Side-chain swaps in a minibinder against 6-carboxy-5,6,7,8-tetrahydropterin synthase

The target is bacterial 6-carboxy-5,6,7,8-tetrahydropterin synthase.

Target sequence: MSLSTTSEIRVTRVVDFCAAHRYHSDALSEEENARLFGKCHRPHGHGHNYRLEVTVGGPVDPITGMVINLADLDRILREQVIDQLDHSFLNHDIDHFAAVVPTTENIVLWLVDMLEPVLGAIGVSLRHLRLHESDTLFAEVEL

Starting 64-residue minibinder: GSSKDKIIRLRIPDELKEEAEKVAKEFNVKLEKDDEGYYYLEGKLDDLYKVLNKLQLFYARVFR

The predicted pose of the binder on its target:
Amino acid sequence: MSLSTTSEIRVTRVVDFCAAHRYHSDALSEEENARLFGKCHRPHGHGHNYRLEVTVGGPVDPITGMVINLADLDRILREQVIDQLDHSFLNHDIDHFAAVVPTTENIVLWLVDMLEPVLGAIGVSLRHLRLHESDTLFAEVEL
Amino acid sequence: GSSKDKIIRLRIPDELKEEAEKVAKEFNVKLEKDDEGYYYLEGKLDDLYKVLNKLQLFYARVFR
Repeated sequence: MSLSTTSEIRVTRVVDFCAAHRYHSDALSEEENARLFGKCHRPHGHGHNYRLEVTVGGPVDPITGMVINLADLDRILREQVIDQLDHSFLNHDIDHFAAVVPTTENIVLWLVDMLEPVLGAIGVSLRHLRLHESDTLFAEVEL
Repeated sequence: GSSKDKIIRLRIPDELKEEAEKVAKEFNVKLEKDDEGYYYLEGKLDDLYKVLNKLQLFYARVFR
């Protein structure tokens, strides 16, 4: 019987950052932008205190007892998330968001693109991201 | 591994479910409902971007 040849354990790390953004699309007229996005379209932007839950999966190393070294995970999250997004204006500071509306959904997809290859390179799999824009609003992906 | 080859499940607001279903078919993306009642778009990363981009244009029509 083979229920699993490699057991996977998931570890979740949470990071916080603040960022500002504006909802605007060049594909829409100014009237359409204002109607669709309302207050989120104000020209000087607005900000949120984001909370990101990052879940990785992998086998427990039999020597170290760890799925991933937390110092390595923390370094990756600092370099890929915090250093890029914290205290930023997403539309202006991140090339992707110059053209893509920085909704919670689009930000979480961008984070998949940023994190998945770096985590894979150190032998763990990105399994889940949940990005909270507030206590009552989040977007999430499963891999 | 590459995220471009992986199938990703993105949770979407309930308000978008009908239009998401229509748009998702266009881009080889599925709309699914989980056991908790939440709706997800399931597809490759690049296809999900295409669906979301088209859904934001639909938002302009819905939130008048």

All structures and effects on binding are computed predictions, presumably reasonable but not measured.

The first mutant carries p.Arg9Lys in the binder's first strand, where Arg9 forms a backbone-to-backbone hydrogen bond with target Glu142. The swap has essentially no effect on predicted binding. Lys9 keeps the bond and also rests against Glu142, as fits a contact made through main-chain atoms. The starting sequence remains the working design.

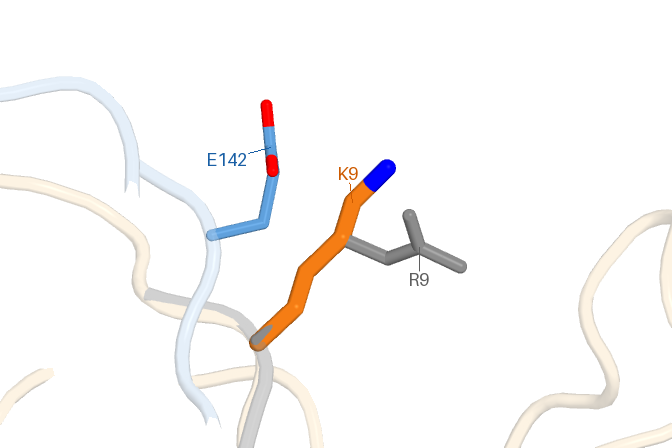
The p.Arg9Lys swap beside target Glu142, with the old side chain in gray, the new one in orange and the target in blue. Dashes in these pictures mark polar contacts in a single prediction; the text goes by what most predictions agree on, which may be fewer bonds.

In the binder's second helix, p.Leu45Val replaces a leucine that lies against target Leu109 and Asp113. When modelled, the swap hurts binding, and it is dropped. No reliable pose emerges, but valine is shorter and less suited to helices, so it may weaken both the contact and the fold.

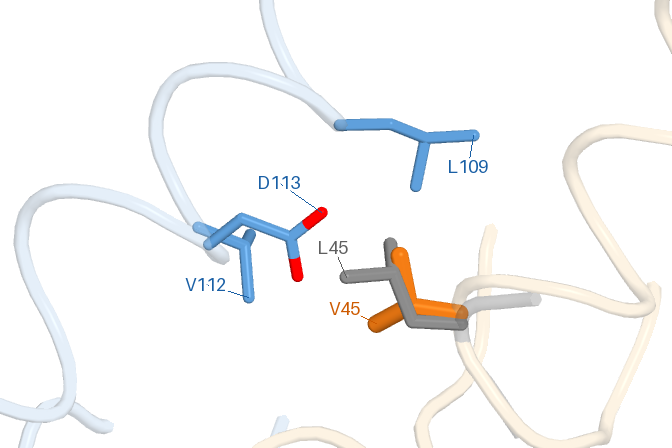
The p.Leu45Val swap near target Leu109, Val112 and Asp113.

The swap p.Arg11Pro alters a first-strand arginine that touches target Phe138 and holds target Glu140 through both a salt bridge and a backbone hydrogen bond. Its effect on this binder is a large fall in predicted affinity. The mutant cannot be placed with confidence. Proline has neither a positive charge nor a backbone amide hydrogen, so it probably breaks both links to Glu140.

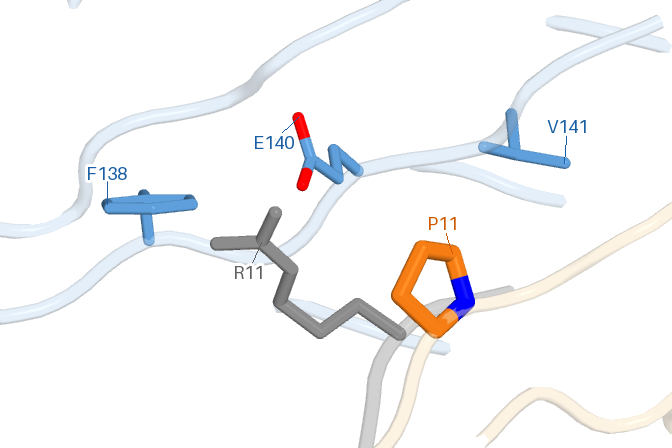
The p.Arg11Pro swap with target Phe138, Glu140 and Val141.

The next mutant combines p.Arg9Lys, p.Leu52Glu, p.Gln56Ser and p.Arg64Glu. Binder Arg9 pairs with target Glu142, helical Leu52 and Gln56 touch target Glu105 and Val101 respectively, and terminal Arg64 meets target Arg35. Together the swaps leave predicted binding about the same, and none is kept. Lys9 retains its backbone bond, Glu52 touches target Leu109 and the like-charged Glu105, and Ser56 adds a hydrogen bond to target Asn106. Glu64 has no lasting partner, and binder Tyr49 loses its bond to the backbone of target Trp110. Gains and losses may cancel.

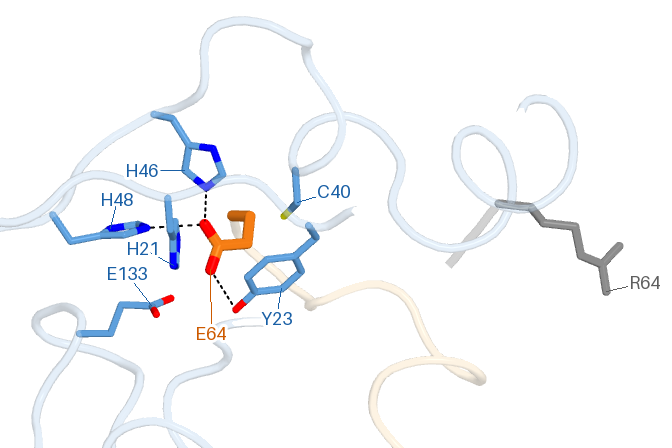
The p.Arg64Glu swap, with the old binder overlaid on the new pose, near target His21, Tyr23, Cys40 and Glu133.

With p.Leu48Tyr, an aromatic ring replaces a second-helix leucine that contacts target Leu109. Computed binding suffers greatly, and Leu48 stays. No dependable pose is found, although a plausible explanation is that tyrosine is too bulky for this hydrophobic contact.

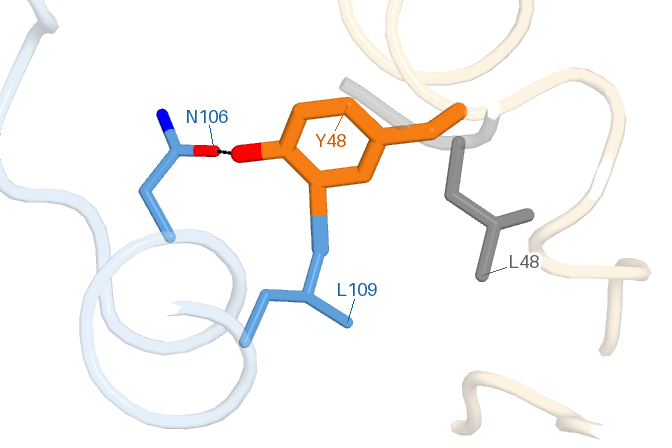
The p.Leu48Tyr swap beside target Asn106 and Leu109.

Another mutant joins p.Gly1Ala, p.Ile8Arg, p.Leu10Gly and p.Leu57Arg. Binder Gly1 grazes target Glu116, strand residues Ile8 and Leu10 cover target Val141, Leu10 also meets target Leu109, and helical Leu57 rests on target Leu28. The combination sharply lowers predicted affinity and is discarded. Its placement is uncertain. Removing two hydrophobic side chains from the strand is a likely cause, but no single swap can be blamed.

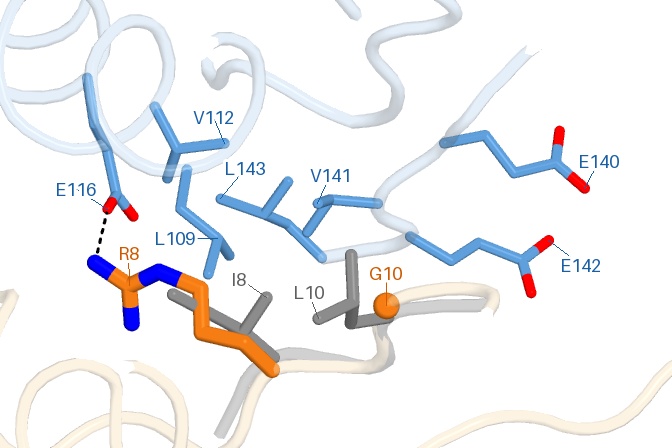
The p.Ile8Arg and p.Leu10Gly swaps among target Leu109, Val112, Val141 and Leu143.

The single swap p.Leu10Val shortens the strand residue that spans target Leu109 and Val141. It weakens predicted binding and is not kept. The complex has no reliable arrangement. Since valine is hydrophobic and well suited to strands, the loss suggests that leucine's reach matters here.

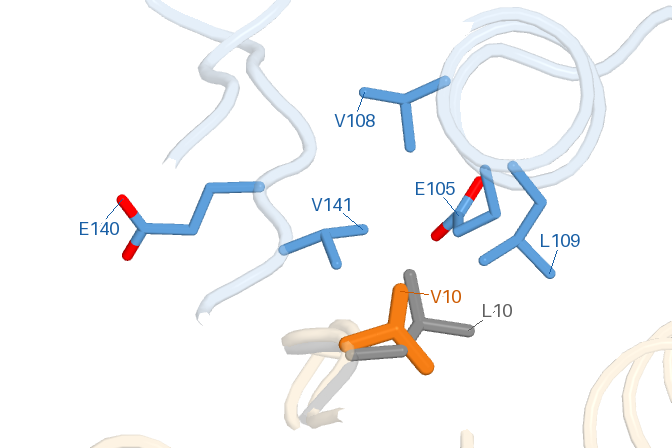
The p.Leu10Val swap facing target Val108, Leu109 and Val141.

The swaps p.Lys6Glu, p.Ile7Leu, p.Leu10Tyr and p.Ala60Met come together. Binder Lys6 forms a salt bridge with target Glu116, Ile7 brushes target Glu142 and Leu143, and Leu10 lies on target Leu109 and Val141. Helical Ala60 touches target Leu36 and bonds through its backbone to target Arg35. Evaluated as a set, the swaps badly hurt predicted binding and are dropped. Without a trustworthy pose, repulsion at position 6 and crowding at position 10 are only candidate explanations.

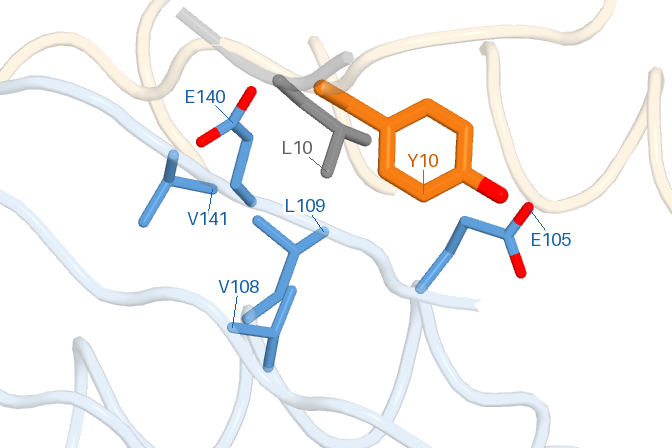
The p.Leu10Tyr swap, overlaid on the earlier design's pose, with target Glu105, Leu109 and Val141.

In the second helix, p.Tyr49Arg replaces a tyrosine that leans on target His96 and Leu109 and hydrogen bonds to the backbone of target Trp110. For this binder, the result is higher predicted affinity. Arg49 forms a salt bridge with target Asp113, and binder Tyr59 gains contact with target Thr103. The charge pair apparently outweighs what the ring supplied, and this mutant becomes the working design.

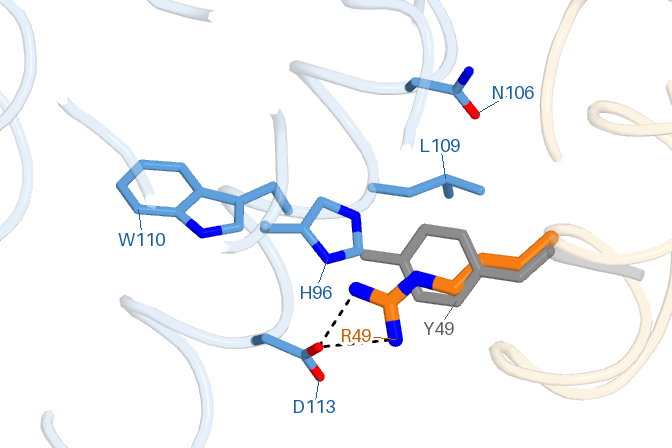
The p.Tyr49Arg swap with target His96, Leu109, Trp110 and Asp113.

The swap p.Tyr40Trp enlarges a third-strand residue that has no persistent contact with the target. It improves predicted binding and is carried forward. Trp40 lies against target Glu140 and Glu142, and binder Arg9 gains a salt bridge to Glu142, although binder Leu52 loses a contact with target Asn106. The larger ring probably extends the interface beside the paired strands.

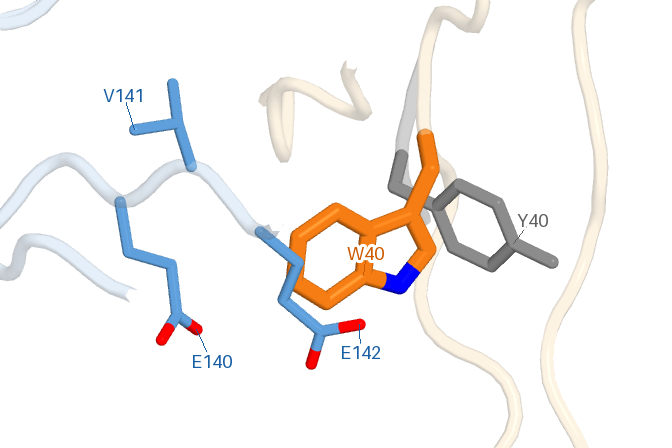
The p.Tyr40Trp swap beside target Glu140, Val141 and Glu142.

On this background, p.Arg9Lys replaces an arginine that now has both a backbone bond and a salt bridge to target Glu142. In the prediction it neither helps nor hurts binding appreciably, so the working design is unchanged. Lys9 keeps only the backbone bond, and binder Ala60 parts from target Leu36. The salt bridge therefore seems to contribute little.

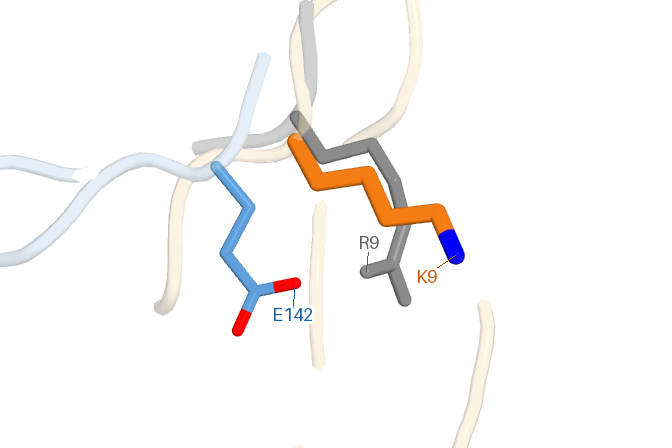
The p.Arg9Lys swap next to target Glu142.

The swap p.Leu48Ala trims a helical contact with target Leu109 to a methyl group. Its effect is to lower predicted affinity, and it is dropped. Ala48 scarcely reaches Leu109. Binder Leu45 shifts from target Leu109 to Val112, while binder Leu10 and Ala60 lose target Val141 and Leu36 respectively. With both tyrosine and alanine faring worse, this site appears to need a medium-sized hydrophobic side chain.

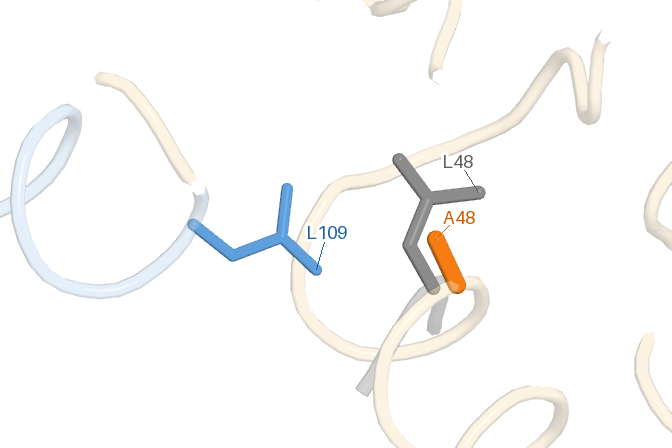
The p.Leu48Ala swap opposite target Leu109.

With p.Arg49Glu, the charge is reversed on the residue that touches target His96 and pairs with target Asp113. The swap weakens predicted binding, so Arg49 stays. Glu49 hydrogen bonds to His96 and touches target Val100, but the salt bridge is gone. Binder Leu10 also loses target Leu109, while binder Leu45 gains target Val112. Arginine's advantage over both tyrosine and glutamate points to a preference for positive charge near Asp113.

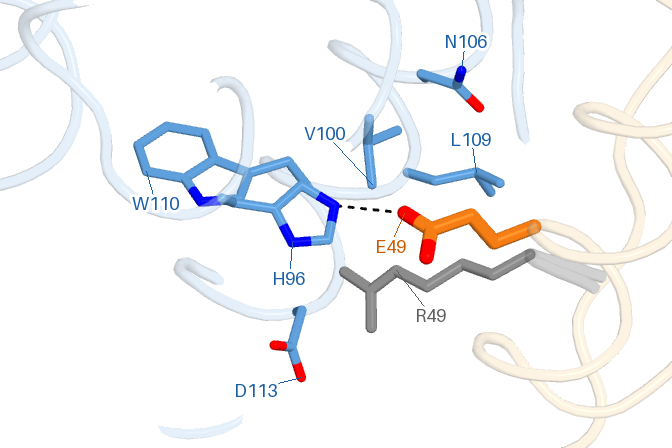
The p.Arg49Glu swap near target His96, Val100 and Asp113.

One helical turn along, p.Asn53Lys changes a residue with no stable partner on the target. When modelled, it helps binding, and it enters the working design. Lys53 has no stable partner either, so the contacts do not explain the gain. Lysine's greater tendency to form helices may contribute.

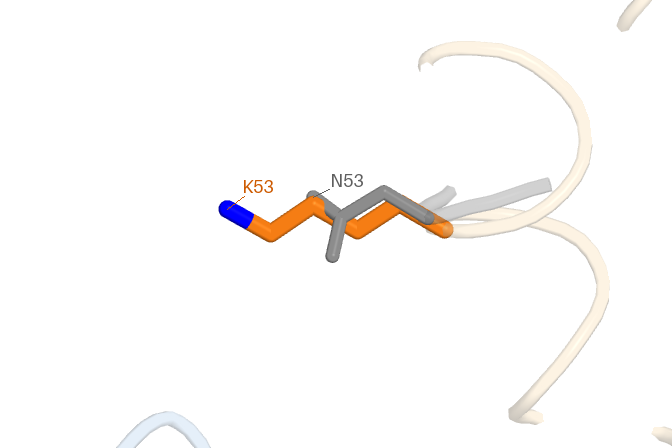
The p.Asn53Lys swap, with no target residue near enough to be drawn.

The following mutant carries p.Leu10Arg, p.Leu45Tyr, p.Leu48Tyr and p.Arg49Val. Between them, the three binder leucines cover target Leu109, Val112, Asp113 and Val141, while Arg49 touches target His96 and pairs with Asp113. The combination greatly lowers predicted affinity and is discarded. No credible pose remains. The p.Leu48Tyr swap is very damaging alone in an earlier background and may suffice here, although a charge among the leucines and loss of the salt bridge could add to the harm.

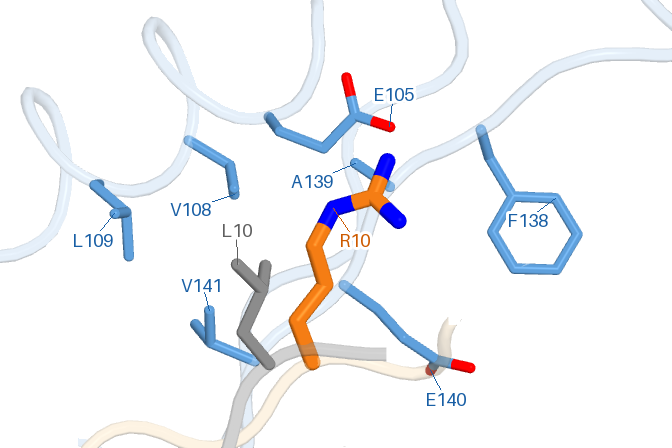
The p.Leu10Arg swap, overlaid on the earlier design's pose, with target Glu105, Leu109, Phe138 and Val141.

Another combination comprises p.Lys4His, p.Arg9Lys, p.Leu31Phe and p.Gln56Glu. Binder Lys4, in a loop, and Leu31, in the second strand, make no lasting target contact. Arg9 pairs with target Glu142, and Gln56 only skims target Ser25, Phe37 and Val101. The set improves predicted binding, and all four swaps join the working design. Glu56 hydrogen bonds to Ser25, and binder Pro13 gains contact with target Glu105. His4 and Phe31 find no steady partners, and Lys9 keeps the backbone bond without the salt bridge. The new contacts may explain the gain, but it cannot be assigned to one swap.

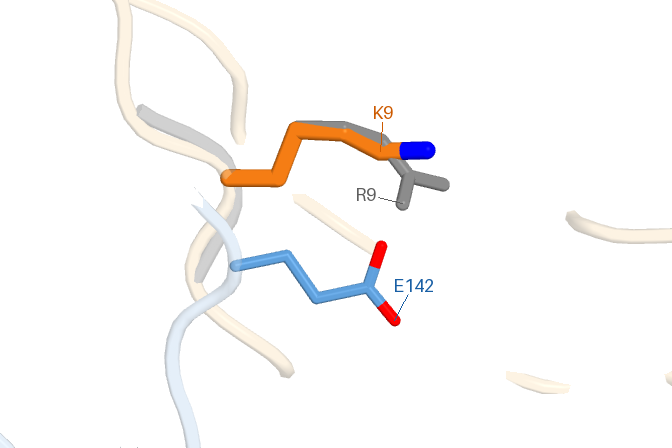
The p.Arg9Lys swap of this combination, beside target Glu142.

At the binder's C terminus, p.Arg64His replaces an arginine that now hydrogen bonds to target Thr104, forms a salt bridge with target Glu105 and touches target Leu137. Computed binding is about the same, and the swap is not kept. His64 holds no steady contact, but binder Tyr59 and Phe63 gain target Tyr23 and Cys40 respectively. This end of the binder may be able to trade one set of contacts for another.

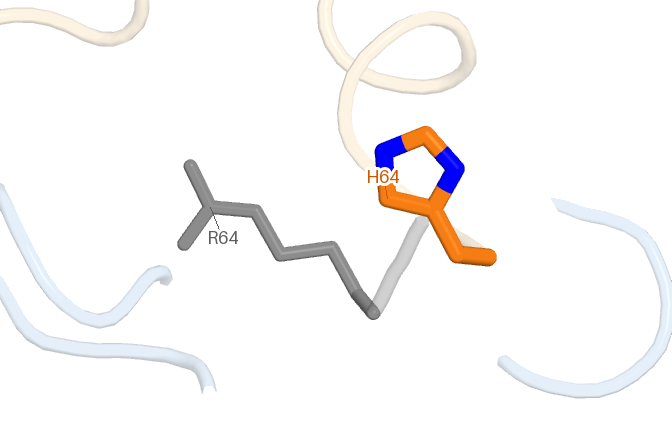
The p.Arg64His swap, with the old binder overlaid on the new pose and no target residue near enough to be drawn.

The best design overall carries p.Lys4His, p.Arg9Lys, p.Leu31Phe, p.Tyr40Trp, p.Tyr49Arg, p.Asn53Lys and p.Gln56Glu. It is predicted to bind far better than the starting design, and its interface is modelled with confidence.

Final sequence: GSSHDKIIKLRIPDELKEEAEKVAKEFNVKFEKDDEGYYWLEGKLDDLRKVLKKLELFYARVFR

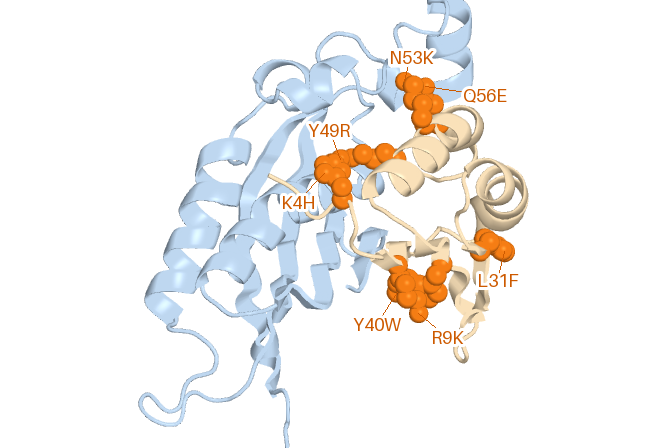
The final complex, with the target in pale blue, the binder in pale orange and the side chains that differ from the start as orange spheres.

Against this target, the predictions favor a binder strand that pairs with target Glu140 and Glu142, next to closely fitted hydrophobic contacts on target Leu109 and Val141. Binder Leu10, Leu45 and Leu48 carry these contacts, flanked by Ile8 and Leu52. Binder position 9 accepts arginine or lysine, while Arg11 supplies both a backbone bond and a salt bridge. Around this core, the predictions favor a large aromatic ring at binder position 40 and a positive side chain at 49, facing target Asp113. Lys53 is favored without a direct contact, Glu56 is supported only as part of a group, and position 64 appears tolerant. The predictions disfavor proline in the pairing strand, smaller side chains in place of the three central leucines, tyrosine at position 48 and negative charge at position 49.